The target is 2-hydroxy-6-oxo-6-(2'-aminophenyl)hexa-2,4-dienoic acid hydrolase from Actinomycetes.

Target sequence: MTLHSRYVVADGIRTHYLEAGDGPVLLLLHGGEYGAAAELTWADCIPHWSGRYRVLAPDLVGFGRSSKIRDFAGGQRRLMIAQVSALLRTLDVDAVHAVGTSLSARMLLDMAARDRAAWPLRTVVAAGIGLAPPVAAGREVLETFDGTLDGLRPSMAVLFHDPAYRDDEDLLRRRHEIAALPGAWETGAAAALRSPARSGTEGRPQVRAPRRDYGAITLPVQLVRGEHDALVPDDTWQELAGRIPEARACTVPGAGHYPQIERPAEFAAAVTGFLDGAT

Starting minibinder sequence: DLKKIVEEIVKKYPNDNDALLFYLFLILISIKDPEERQEARKIFIKAKFKIKNKKKKVEKFIELFREFLSKQ

Co-folded model of the target and the binder:
């Protein structure tokens, strides 16, 4: 099965995405750390799905090979949602099964809990999040990136549990190639900033307190956690599962924050099993 | 002159740490020379992650950025 790398300009955002296979659309959304991109996140899983699904895996705005733009006024999440909406519209996609990790998992769950989701979601798989934000010490390591290969190296121990991946110099180099693209550092580093233009309203939106009603989610949800996820302790993951009573929860043995990379066959099989039961 | 712009920003927003961080970051990313930009990134990171108090964090960032600009 051929994995296509394509570009489209959707609502003024140059969007890189991967596409493979035919059938119902499986939308794959990467996480938010430096070096995050569709290919690095999903390439090893895609062959397990492209025989049954039309896989679409975009680089979110600010990441991978998509435009490096940050919206300080309307917010980066809103920009990402608009980007993907425009992509789906451009490709004439009216229904998706979505798989998101970390940042994207939170975005998907929050969207599924709303009366009207921005995307035509049929199911959601959310990997690598809990109810609480990621463990602060690990998040700080991920955010302490200076643009250099050696500056990215500490992130490997946070993201990966299995030494075959944690100590993989080729994987580190491939992640760094993405993280070092023009604009990538600036876009990521700006996440800590707040625009002065918002001083006339509230000025400082707080995302610590949950305002989410995950009990309102009516579509099928799967929650996936790597057994040794250093950013998402088991207790906060179990707490999240408790907020979504109908969710199917599973743990991937031997994996850290990226079971789709460390255990791609097992991760892909878990998703397929969930989709079979939900459709 | 970046040095003059930095001092104008510091004078204009003496008690608004969010505005100081925002505008000084915009100056940092405007640096064209790759080697100078790399050093400026390290300054931002050192201030952001080594100091927990936001006011002290901003004060350290301003201090380091002034030193950086004085070398140019």
């Amino acid at each position: 099965m051929t994995l296509h790398s394509r570009y489209v300009v959707a609502d003024g955002i140059r969007t890189h995405y991967l596409e493979a296979g035919d059938g119902p659309v499986l939308l794959l959304l990467h996480g938010g750390e430096y070096g995050a991109a569709a290919e690095l996140t999903w390439a090893d899983c895609i062959p397990h799905w492209s025989g049954r699904y039309r896989v679409l895996a975009p680089d979110l705005v600010g990441f991978g090979r998509s435009s490096k733009i940050r919206d300080f006024a309307g917010g980066q999440r809103r920009l990402m949602i608009a980007q993907v909406s425009a992509l789906l519209r451009t490709l004439d996609v009216d229904a998706v099964h979505a798989v998101g990790t970390s940042l994207s998992a939170r975005m998907l769950l929050d969207m599924a809990a709303r009366d009207r989701a921005a995307w035509p979601l049929r199911t959601v798989v959310a990997a690598g999040i809990g109810l609480a934000p990621p463990v602060a010490a690990g998040r700080e390591v991920l955010e302490t990136f200076d643009g250099t290969l050696d500056g990215l190296r500490p992130s490997m121990a946070v993201l990966f549990h299995d030494p075959a991946y944690r100590d993989d110099e080729d994987l580190l180099r491939r992640r760094h190639e993405i993280a070092a693209l023009p604009g990538a550092w600036e876009t990521g580093a700006a996440a800590a900033l707040r625009s002065p233009a918002r001083s006339g309203t509230e000025g400082r939106p707080q995302v610590r307190a949950p305002r989410r009603d995950y009990g309102a989610i009516t579509l099928p949800v799967q929650l996936v956690r790597g057994e040794h996820d250093a950013l998402v302790p088991d207790d906060t993951w179990q707490e999240l599962a408790g907020r979504i009573p109908e969710a199917r929860a599973c743990t991937v043995p031997g994996a850290g924050h990226y079971p789709q990379i460390e255990r791609p066959a097992e991760f892909a099989a878990a998703v397929t099993g969930f989709l079979d039961g939900a459709t | 002159d970046l040095k003059k712009i930095v001092e104008e920003i510091v004078k204009k927003y003496p008690n608004d740490n969010d505005a100081l961080l925002f505008y000084l970051f915009l100056i940092l990313i405007s640096i064209k020379d790759p080697e100078e930009r790399q050093e400026a990134r390290k300054i931002f990171i050192k201030a952001k992650f080594k100091i927990k108090n936001k006011k002290k964090k901003v004060e350290k960032f301003i201090e380091l950025f002034r030193e950086f600009l004085s070398k140019q």

Every structure here is computed, and every verdict on binding comes from those modelled interfaces rather than from measurement.

## A40G

The binder's A40 sits in helix 3 and makes no lasting contact with the target. What's the predicted effect of A40G on binding?

Negative, compared with the starting design. Glycine makes no contact either, so the cause may be its tendency to destabilize helices.

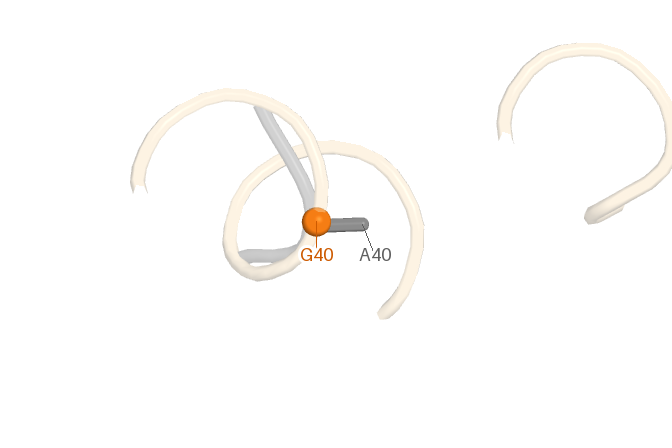
A40G, with no target residue near enough to draw; close-ups show the old side chain in gray, the new one in orange and target residues in blue. Throughout, dashed lines are the polar contacts of just the one model drawn; the discussion ignores those that don't recur across predictions.

## A19Q+I45Y

A19, in binder helix 2, touches the target's P196, while I45, in helix 3, rests against the target's T144, D146 and W185. What is the expected affinity change for A19Q+I45Y?

A large decrease. Q19 still touches P196, and Y45 hydrogen-bonds to the target's Y34, W185 and F145 backbone. But the binder's L28 loses W185, and its R41 loses a salt bridge to the target's E186. The bulky tyrosine may displace its neighbors, though Q19 could share the blame.

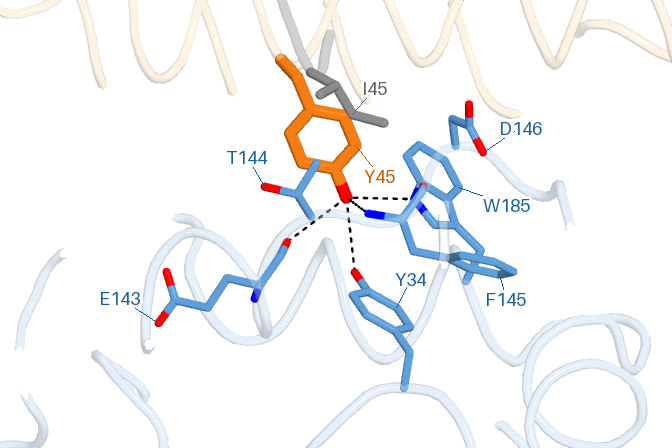
I45Y with target residues Y34, E143, T144, F145, D146 and W185.

## Y23V+I29K

In binder helix 2, Y23 lies against the target's P196 and I29 against its E186. Up, down, or flat: how does Y23V+I29K affect predicted binding?

Down, sharply. V23 falls short of the target, and K29 only grazes E186 despite their opposite charges. The binder's F25 and I45 also lose the target's W185. Either substitution may have removed useful packing.

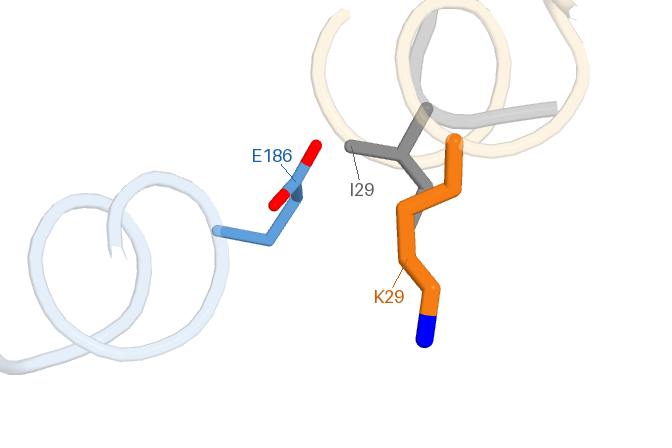
I29K beside the target's E186.

## I45Q+F49L

The binder's I45 contacts the target's T144, D146 and W185, and F49, a turn along the helix, covers its E140, E143 and T144. Tighter or looser binding in the model after I45Q+F49L?

Looser. Q45 keeps T144 and W185 and hydrogen-bonds to the target's F145 backbone, but L49 reaches only E140. The new bond probably cannot repay the lost hydrophobic coverage.

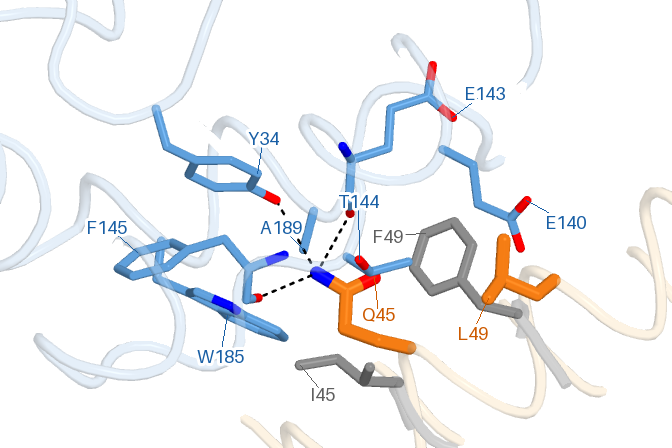
I45Q+F49L with nearby target residues, including E140, E143, T144, F145 and W185.

## L28N

L28, in binder helix 2, leans on the target's W185. Would L28N be expected to tighten or loosen the grip?

Loosen it, by a lot. N28 still touches W185, but the binder's I45 loses that contact and its F22 loses the target's S195. A polar amide is likely a poor replacement for leucine against a tryptophan ring.

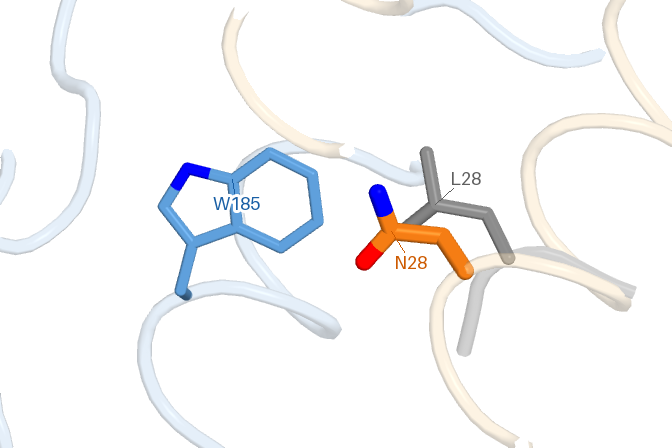
L28N beside the target's W185.

## R41V

R41, in binder helix 3, lies along the target's W185 and forms a salt bridge with its E186. Does R41V raise, lower, or preserve predicted binding?

It lowers it drastically, and the candidate can no longer be placed reliably on the target. Valine has neither arginine's reach nor its charge, which suggests that this pairing anchors the binder.

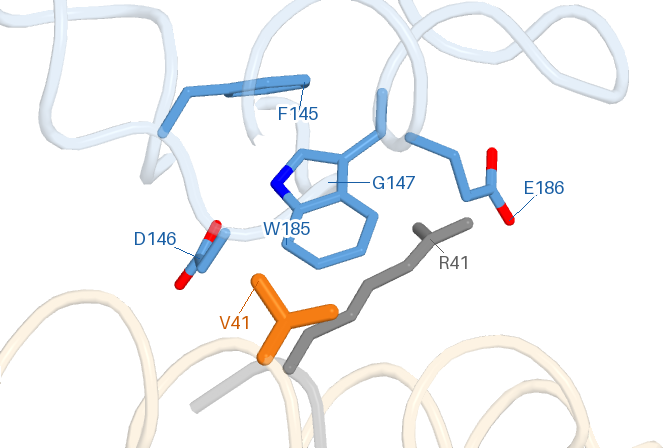
R41V with target residues F145, D146, G147, W185 and E186.

## D18E

The binder's D18, in helix 2, just brushes the target's R194 and R204. What's the predicted effect of D18E?

Neutral. E18 keeps the charge and only skims R204. Gains and losses elsewhere appear to cancel, and the starting design remains the current lead.

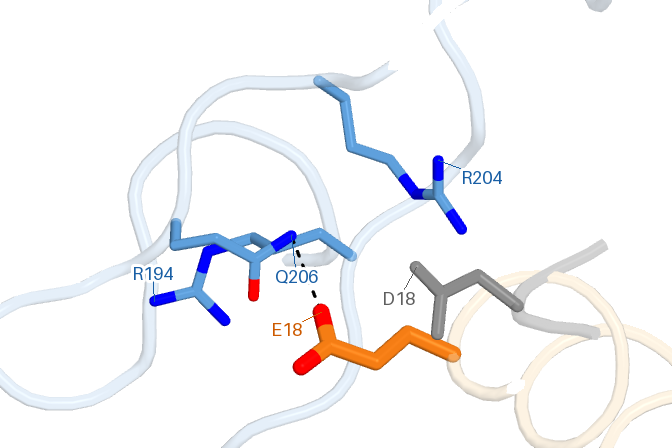
D18E with target residues R194, R204 and Q206.

## D18F+Q38P

Binder D18 lies near the target's R194 and R204, and Q38, in helix 3, hydrogen-bonds to the backbone of its D146. What affinity change is expected for D18F+Q38P?

A decrease. F18 settles against the target's G203, R204 and P205, and P38 touches its D146 and T148, but the hydrogen bond is gone. Proline may also distort the helix, although the two effects cannot be separated.

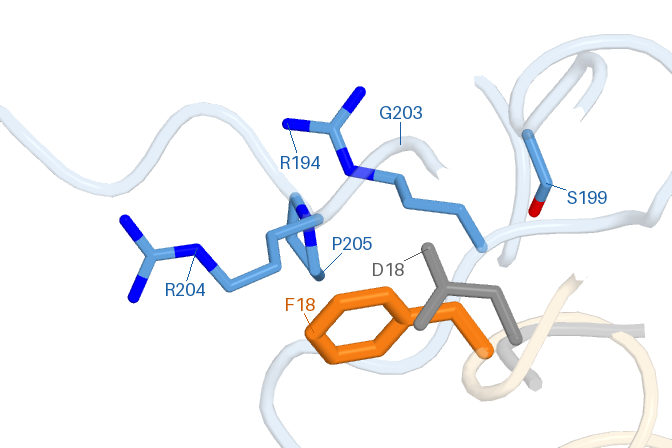
D18F with target residues R194, S199, G203, R204 and P205.

## I45R

The binder's I45 spans the target's T144, D146 and W185. Does I45R send predicted binding up, down, or leave it flat?

Down, a long way. R45 keeps only T144 and forms no salt bridge with D146. Together with the tyrosine and glutamine candidates, this suggests that the site prefers a compact hydrophobic side chain.

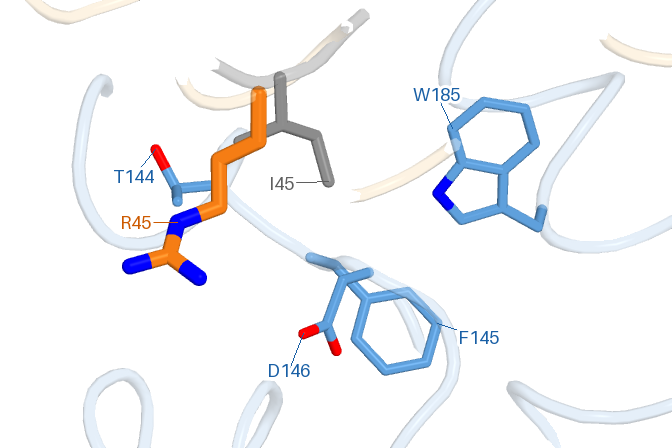
I45R with target residues T144, F145, D146 and W185.

## A19R+R37L

Binder A19 touches the target's P196, and R37, in helix 3, has only marginal contact with its E186. Is modelled binding tighter or looser after A19R+R37L?

Tighter, and this candidate becomes the current lead. R19 lies against P196 and hydrogen-bonds to its backbone, while L37 stays marginal. The binder's I45 trades the target's W185 for F145, and its K48 reaches the target's A192. Arginine's reach is a plausible explanation, but this pair alone cannot assign credit.

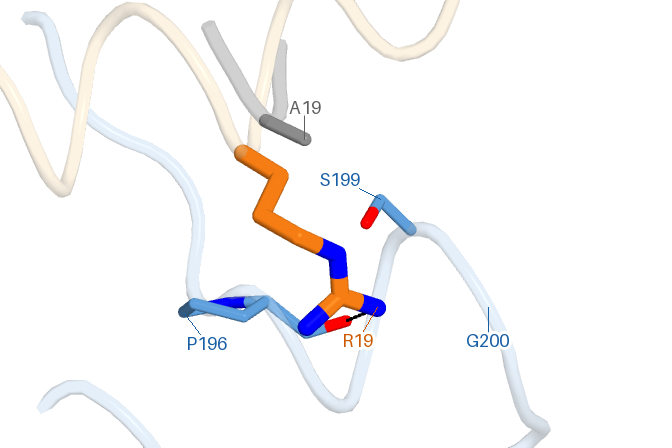
A19R with target residues P196, S199 and G200.

## L37M+F44W

In helix 3 of the current lead, L37 grazes the target's E186 and F44 rests on its W185. Would L37M+F44W tighten or loosen the predicted grip?

Loosen it. M37 drifts out of contact, while W44 extends to the target's A189 and L193. The binder's I45 loses the target's F145, so the larger ring may be crowding the interface, though the methionine could also matter.

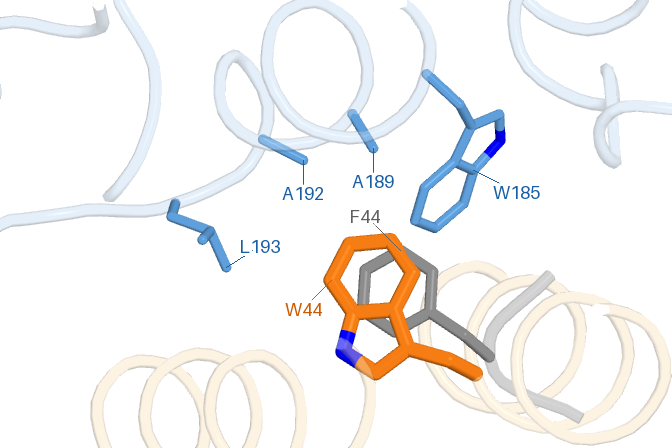
F44W with target residues W185, A189, A192 and L193.

## K48M

K48, in binder helix 3, contacts the target's A192. Is K48M predicted to raise, lower, or preserve binding?

Raise it, so M48 joins R19 and L37 in the current lead. Methionine keeps A192, and the binder's F44 gains the target's A189, although its L21 and K42 lose contacts. An uncharged chain probably suits this nonpolar patch better than lysine.

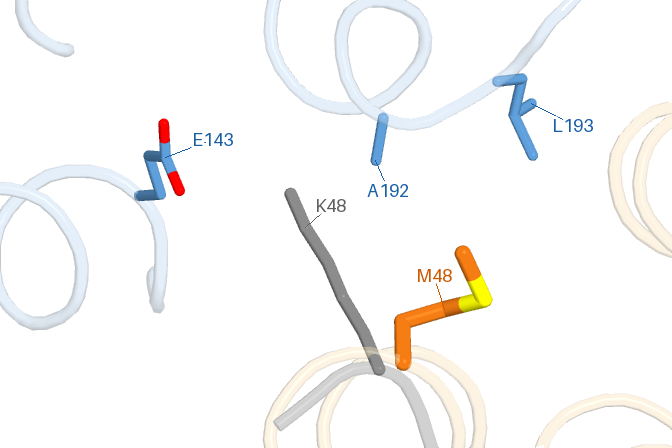
K48M with target residues E143, A192 and L193.

## A47G+K71S

Neither the binder's A47, in helix 3, nor its K71, in helix 4, engages the target consistently. What's the predicted effect of A47G+K71S?

Negative. The replacements make no contact either, so the interface offers no explanation. Both favor helices less than the residues they replace, which could weaken the fold.

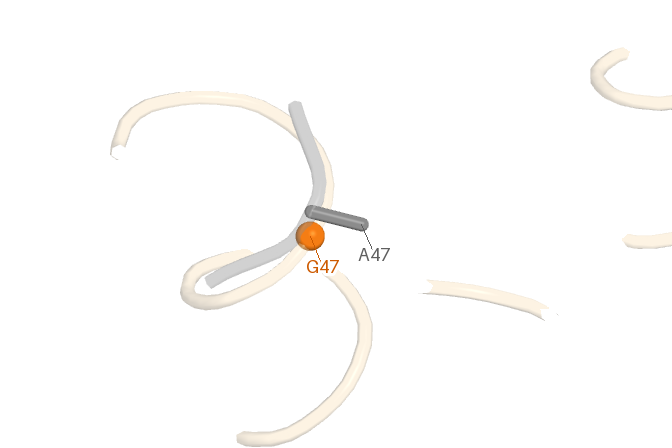
A47G, with no target residue close enough to draw.

## D1S+F25Y

The binder's terminal D1 stays clear of the target, while F25, in helix 2, nestles among the target's W185, E186, A189, A190 and L193. What is the expected affinity change for D1S+F25Y?

None to speak of, so the current lead stands. S1 also stays clear. Y25 keeps A190 and L193 and hydrogen-bonds to the E186 backbone, perhaps offsetting its lost contact with W185 and A189.

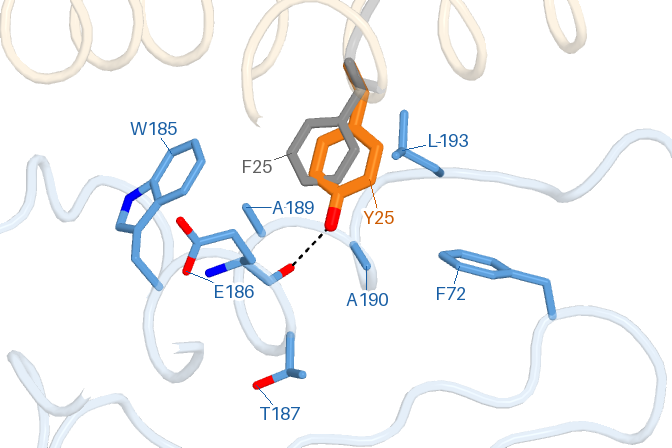
F25Y with nearby target residues, including W185, E186, A189, A190 and L193.

## R19A+R41F

The binder's R19 rests on the target's P196, and its R41 engages the target's W185 and E186. Up, down, or flat for predicted binding with R19A+R41F?

Down, steeply, with no dependable placement of the binder. Phenylalanine cannot form the salt bridge, so the result echoes R41V, but losing R19 may contribute too.

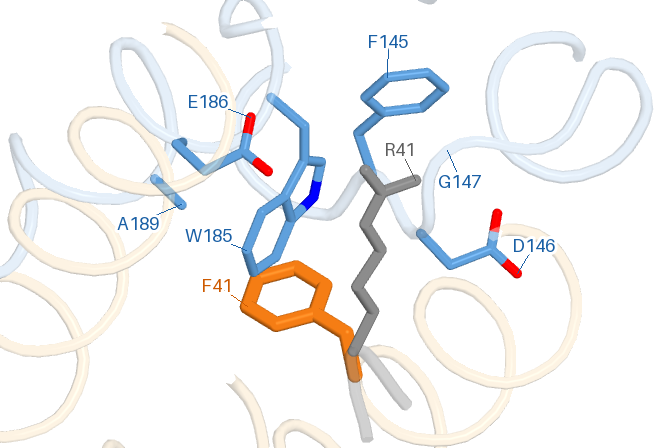
R41F laid onto the earlier design's pose, with target residues including D146, W185 and E186.

## R19A

This candidate changes only the binder's R19, which contacts the target's P196. Tighter or looser predicted binding after R19A?

Much looser. A19 fails to hold P196, and although the binder's Y23 picks up that contact, its F44 loses the target's A189. With L37 and M48 in place, the arginine clearly matters in the model, probably through its reach along the target loop.

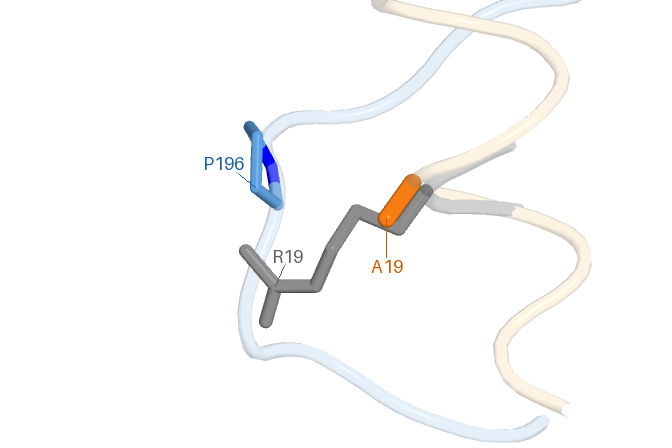
R19A beside the target's P196.

## What the predictions favor

The best design carries A19R+R37L+K48M. Its modelled interface is confident, and it is predicted to bind far better than the starting design.

Final sequence: DLKKIVEEIVKKYPNDNDRLLFYLFLILISIKDPEELQEARKIFIKAMFKIKNKKKKVEKFIELFREFLSKQ

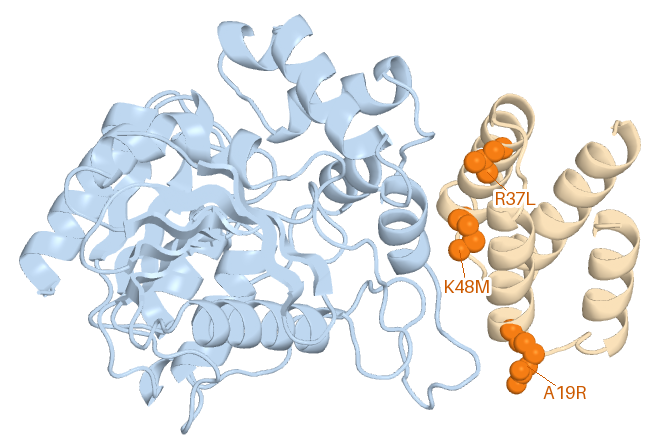
The final complex, with the target in pale blue, the binder in pale orange and the substituted side chains as orange spheres.

The predictions favor a hydrophobic face against the target's W185, A189, A190, A192 and L193. On the binder, that means an aromatic ring at 25 (phenylalanine or, apparently, tyrosine), leucine at 28, phenylalanine at 44 and methionine rather than lysine at 48. Compact I45 suits the target's T144 to D146 loop, with F49 covering E143 nearby, while the binder's F22 meets the target's F72 and P196.

Arginine is favored at two binder positions: 41, for the target's W185 and E186, and 19, for its P196. The binder's I29 and Q38 are worth keeping, though each was only changed as part of a pair, and L37 has no demonstrated benefit of its own. Position 18, which ends up in a salt bridge with the target's R194, accepted either acidic residue in the starting design.

The changes to avoid are removing either arginine, putting polar side chains at binder positions 28 or 45 and, more tentatively, enlarging 44 or placing glycine or proline in helix 3. Extra contacts and hydrogen bonds are no guarantee of better predicted binding, especially when they come at the cost of existing packing.